The binder covers a largely helical surface on the Mic1 domain of human Regulator of MON1-CCZ1 complex, where aromatic and aliphatic side chains lie among polar and charged ones.

Target sequence: KKEMPHKFVIAVLMEYIRSLNQFQIAVQHYLHELVIKTLVQHNLFYMLHQFLQYHVLSDSKPLACLLLSLESFYPPAHQLSLDMLKRLSTANDEIVEVLLSKHQVLAALRFIRGIGGHDNISARKFLDAAKQTEDNMLFYTIFRFFEQRNQRLRGSPNFTPGEHCEE

The starting design is a 65-residue minibinder: SRPMKIMELRDLQHFLRIVQGNRRIQVERYRQTGDPGYARQVRVFDLVIAFVRKFIEKDKDEIAN

Binder helix 1 runs past target Y30, L31 and L34, while helix 2 covers target F8, V12, S19 and F23. Both reach target Y16. All structures and outcomes here are computed, and the verdicts on binding describe predicted interface quality, untested by experiment.

Each mutant is made from the template, the best design so far. Residues belong to the binder unless marked as the target's.

## Mutant 1: G37A and Q41F

On helix 2, G37 grazes target F23, while Q41 rests against that ring and hydrogen-bonds to the side chain and backbone of target S19. Relative to the template, the pair greatly weakens the predicted association. No reliable pose emerges, and this mutant alone cannot apportion the blame.

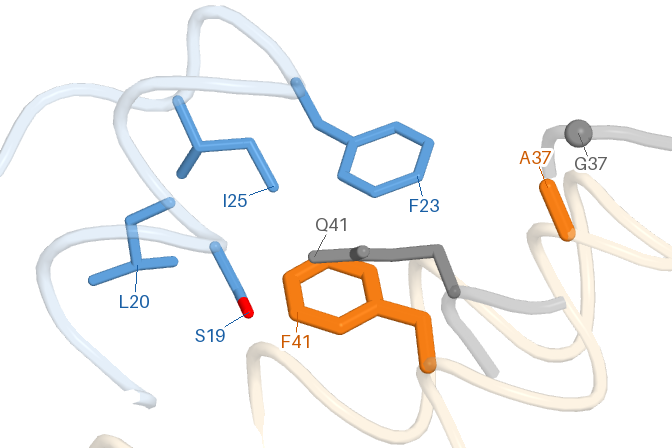
G37A and Q41F near target S19, L20, F23 and I25, with old side chains gray, new ones orange and target residues blue. The close-ups each come from a single predicted structure, whose polar contacts are dashed; a bond that most other predictions lack is treated as absent in the text.

## Mutant 2: I6W

Early in helix 1, I6 touches target M4, P5, H6 and V9, and its backbone hydrogen-bonds to target H42. The prediction classes I6W as strongly affinity-reducing. The binder's placement becomes uncertain, perhaps because the indole is too bulky here.

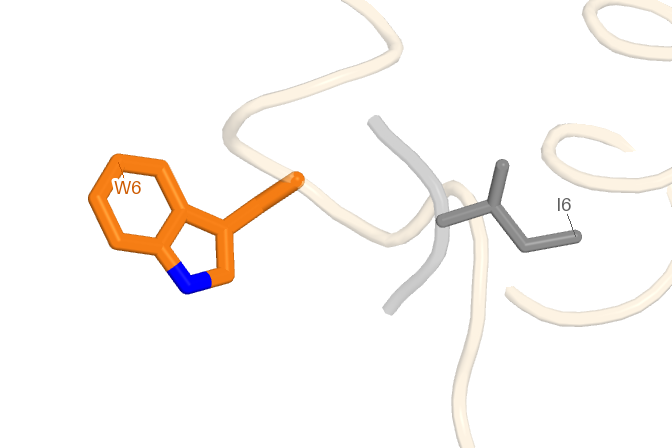
I6W, with the old binder laid onto the new pose and no target residue close enough to draw.

## Mutant 3: F55W

Late in helix 2, F55 lies against target M4, F8 and V9. With tryptophan here, binding is expected to be compromised. No dependable pose results, which suggests that this hydrophobic patch accommodates the smaller ring more easily.

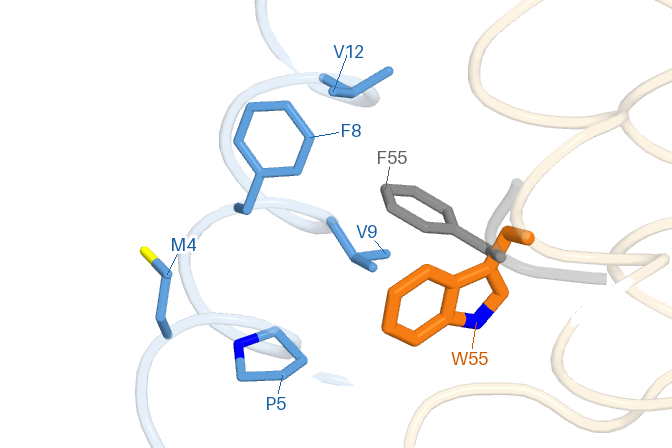
F55W beside target M4, P5, F8, V9 and V12.

## Mutant 4: H14Y

H14, on helix 1, leans on target Y30. Tyrosine weakens the modelled association. Two tyrosines can stack in principle, but the pose is too uncertain for contacts to explain the loss.

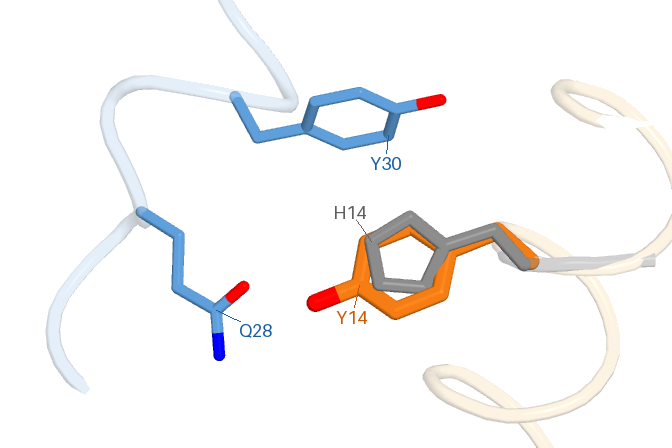
H14Y beside target Q28 and Y30.

## Mutant 5: F45Q

F45, on helix 2, meets the ring of target Y16. F45Q is computed to be roughly affinity-neutral, so the template stays. Glutamine still touches that tyrosine and adds a hydrogen bond to it, which may offset the lost hydrophobic surface.

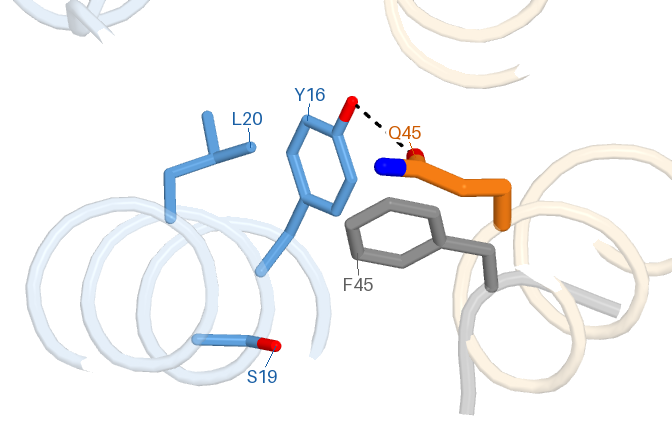
F45Q beside target Y16, S19 and L20.

## Mutant 6: I18W and N22F

On helix 1, I18 contacts target Q28, Y30 and L31, while N22 hydrogen-bonds to target Y16 and touches target L20. With both made aromatic, binding is predicted to suffer badly. No convincing complex forms in the model; crowding, the lost hydrogen bond or both could be responsible.

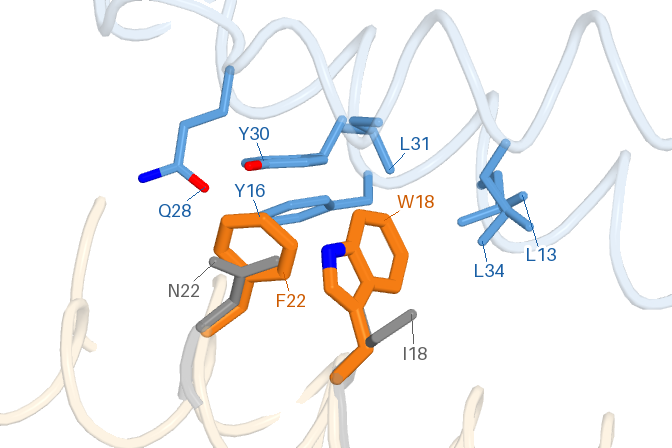
I18W and N22F near target Y16, Q28, Y30 and L31, with the old binder laid onto the new pose.

## Mutant 7: Q41F

Q41, the partner of target S19 and F23, now changes alone. The mutation sharply weakens the predicted association and leaves no trustworthy pose, so the damage does not require G37A. In this template, a ring apparently cannot make up for glutamine's hydrogen bonds.

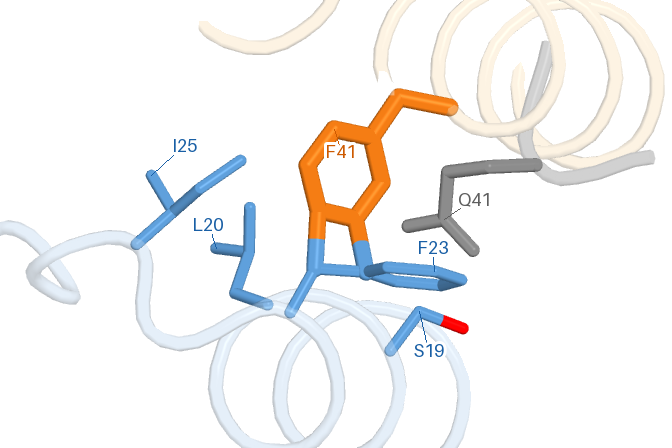
Q41F beside target S19, L20, F23 and I25.

## Mutant 8: N22R and K58E

N22 hydrogen-bonds to target Y16, and K58, late in helix 2, brushes target E3 and M4. The computed classification is strongly affinity-reducing, with the pose unresolved. Arginine may be too long to replace asparagine, or the glutamate may repel target E3.

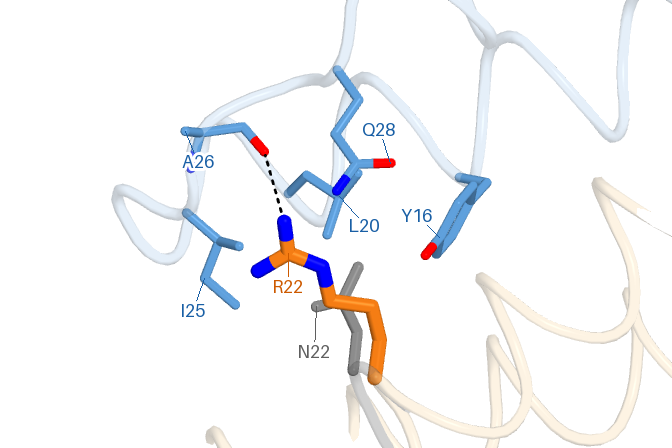
N22R beside target Y16, L20, I25 and Q28.

## Mutant 9: Q26I

Q26, on helix 1, sits against target I25. With isoleucine here, binding is expected to improve slightly, and this mutant becomes the template. I26 touches both target F23 and I25, a nonpolar pair that probably suits a hydrocarbon better than an amide. R29 gains a hydrogen bond to the backbone of target F23, while Q41 loses its bond to the backbone of target S19.

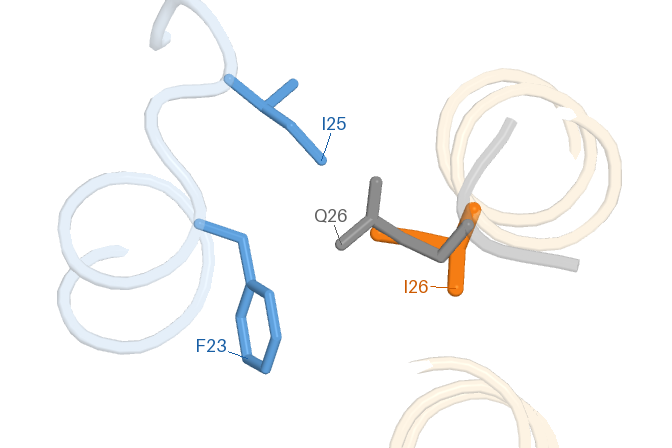
Q26I beside target F23 and I25.

## Mutant 10: E8Q and R29L

On helix 1, E8 skims target K37 and Q41, and R29 bonds to the backbone of target F23. The pair probably weakens the modelled association. The pose shifts, Q8 has no stable partner, and L29 rests on target F23. Leucine's side chain cannot donate a hydrogen bond, which may contribute.

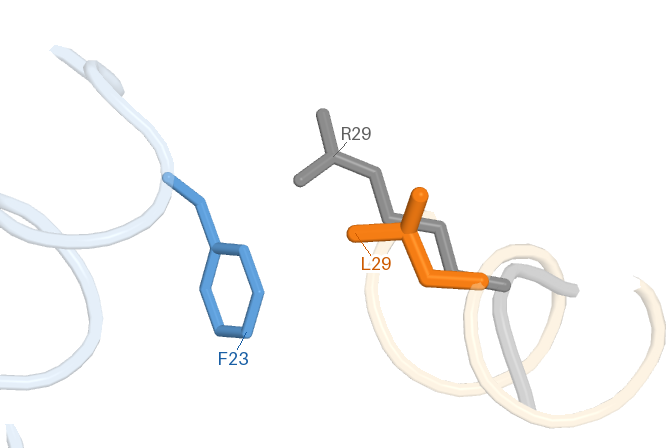
R29L beside target F23, with the old binder laid onto the new pose.

## Mutant 11: D11K and F45I

D11, on helix 1, hydrogen-bonds to target Y30, touches target L34 and forms a salt bridge with target K37. F45 lies on target Y16. The pair is predicted to be strongly affinity-enhancing, and both mutations enter the template.

K11 now lies against target Y30 and I45 against target Y16. The binder shifts, bringing L12 and F15 onto target Y30 and drawing I6 away from target P5 and V9. Releasing the aspartate's polar ties may allow a better seating, though neither mutation is tested alone.

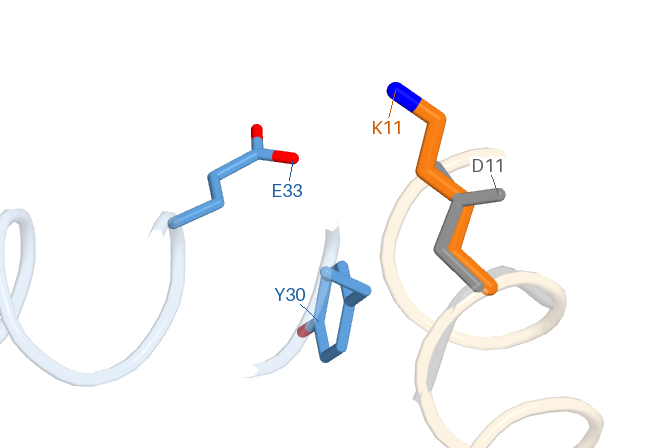
D11K near target Y30 and E33, with the old binder laid onto the new pose.

## Mutant 12: I45M

I45 contacts target Y16. With methionine instead, predicted binding is essentially untouched, and I45 stays. M45 meets the same ring, so the position appears tolerant of different shapes.

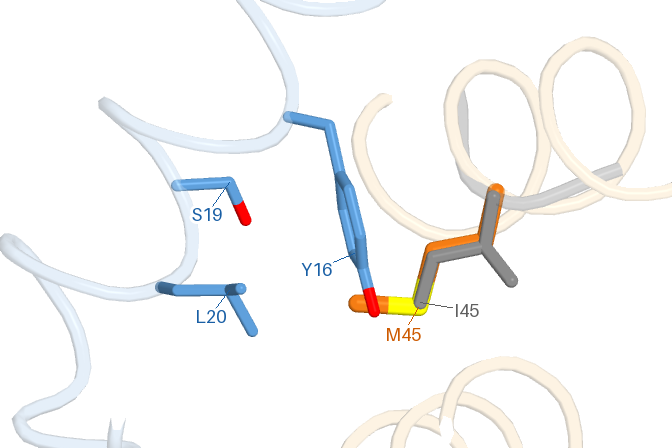
I45M beside target Y16, S19 and L20.

## Mutant 13: V44T

V44, on helix 2, nestles against target E15 and Y16. Threonine weakens the computed association. It keeps both neighbours, but the salt bridge from R40 to target E15 disappears. Swapping a methyl for a hydroxyl may impose the cost of burying a polar group.

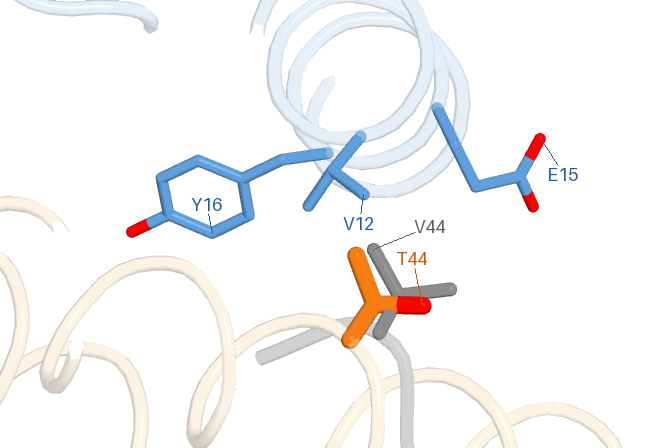
V44T beside target V12, E15 and Y16.

## Mutant 14: Q41V and L47G

On helix 2, Q41 touches target S19 and F23, and L47 covers target V12. The prediction is strongly affinity-reducing, with no credible pose. Valine may be too short to reach, while glycine removes a hydrophobic contact and tends to destabilize helices.

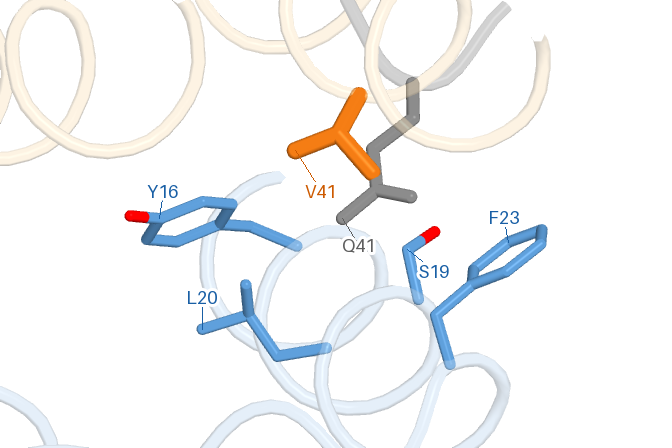
Q41V beside target Y16, S19, L20 and F23.

## Mutant 15: K11I

K11 lies along target Y30. With isoleucine here, binding is expected to be severely compromised. The model finds no secure placement, suggesting that lysine's reach or charge matters in a way that a short, branched hydrocarbon cannot reproduce.

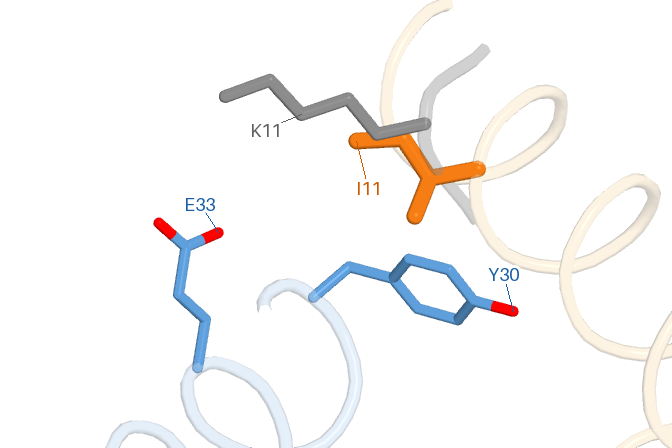
K11I near target Y30 and E33.

## Mutant 16: G37V and K54D

On helix 2, G37 scarcely reaches target F23, and K54 has no consistent partner. Together the mutations weaken the predicted association. V37 gains contact with target F23, D54 stays unengaged, and L12 leaves target Y30. The local contacts do not explain the decline.

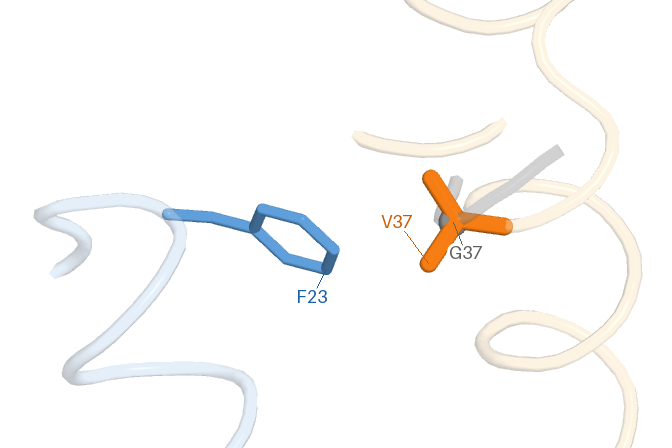
G37V beside target F23.

## Mutant 17: L12I and I18N

On helix 1, L12 touches target Y30 and I18 touches target Q28. The pair is computed to be strongly affinity-reducing. Both new residues keep those partners, but R40 loses its salt bridge to target E15. Altered branching at 12 or added polarity at 18 may worsen the fit.

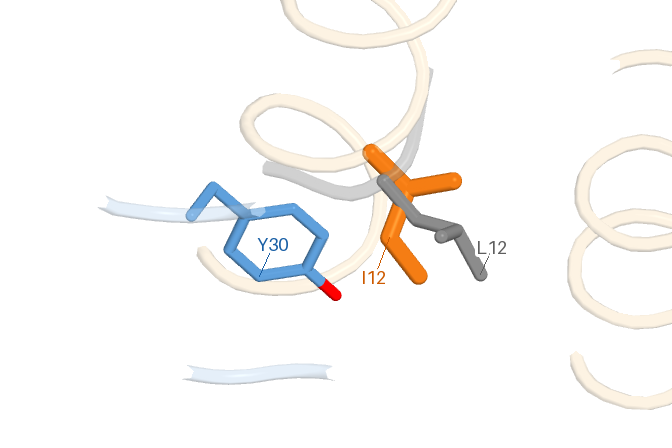
L12I beside target Y30.

## Mutant 18: Q41F and F51V

Q41 contacts target S19 and F23, while F51, further along helix 2, covers target M4, F8, V9 and V12. With both mutations, predicted binding improves, and this mutant becomes the template.

F41 spans target Y16, S19, L20 and F23, and V51 keeps the old partners except target F8. Q41F was very damaging in the starting design, but here the binder has shifted and Q41 has no hydrogen bonds to the target left to lose. That, or room freed by the smaller V51, may explain the reversal.

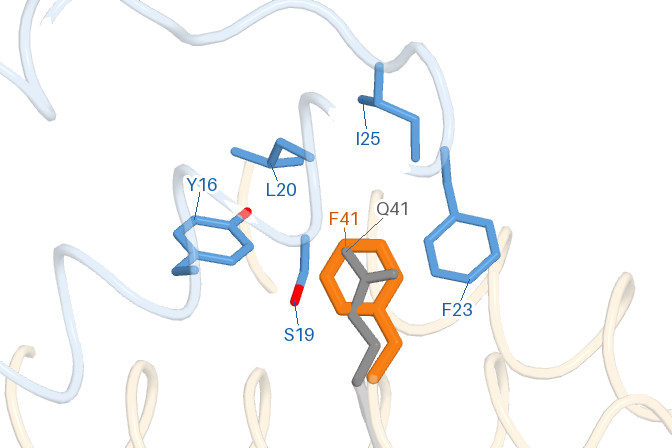
Q41F among target Y16, S19, L20, F23 and I25.

## Mutant 19: I26Y and F41L

I26 touches target I25, and F41 covers target Y16, S19, L20 and F23. The pair hardly alters the modelled association, so the template stays. Both new residues contact target Y16, and Y26 hydrogen-bonds to it as N22 ceases to. The gains and losses plausibly cancel.

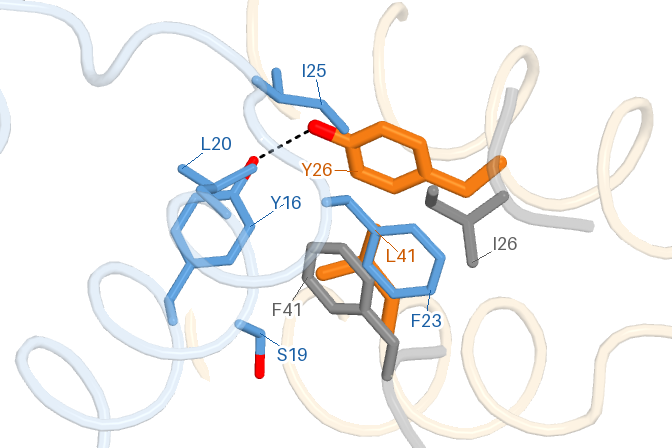
I26Y and F41L near target Y16, L20, F23 and I25.

## The best design

Mutant 18 ranks highest, carrying D11K, Q26I, Q41F, F45I and F51V. Its interface is confidently predicted and ranks far above that of the starting design.

Final sequence: SRPMKIMELRKLQHFLRIVQGNRRIIVERYRQTGDPGYARFVRVIDLVIAVVRKFIEKDKDEIAN

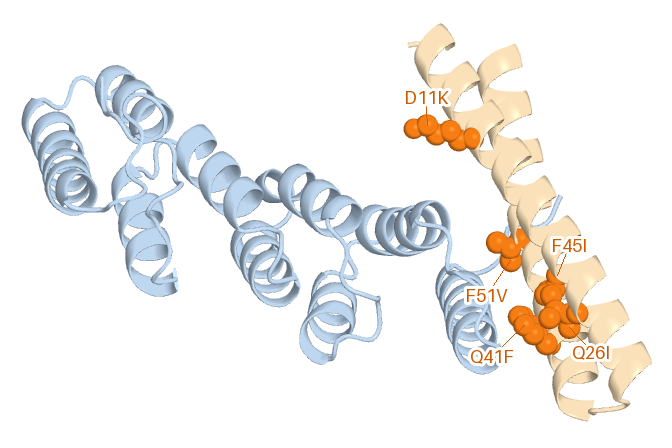
The final complex, with the target pale blue, the binder pale orange and side chains that differ from the start as orange spheres.

## What this target wants

The predictions favor close packing around the target's two tyrosines, Y30 and Y16. Binder K11, L12 and F15 surround target Y30, with a hydrophobic I18 alongside. Target Y16 takes nonpolar contacts from V19, V44 and V48 and a hydrogen bond from N22, while position 45 accepts varied side chains.

The patch around target F23 and I25 slightly favors isoleucine over glutamine at 26, and accepts phenylalanine at 41 in the shifted pose with V51. L47, V51 and F55 provide hydrophobic cover around target V9 and V12. At the edges, R29 bonds to the target backbone, and R40, E57 and K58 pair with target E15, K1 and E3, respectively.

The predictions disfavor tryptophan at 6 or 55, tyrosine at 14, isoleucine at 11, threonine at 44, and Q41F alone in the starting design. Paired mutations also counsel caution in replacing I18, N22, G37 or L47, although their individual effects remain unresolved.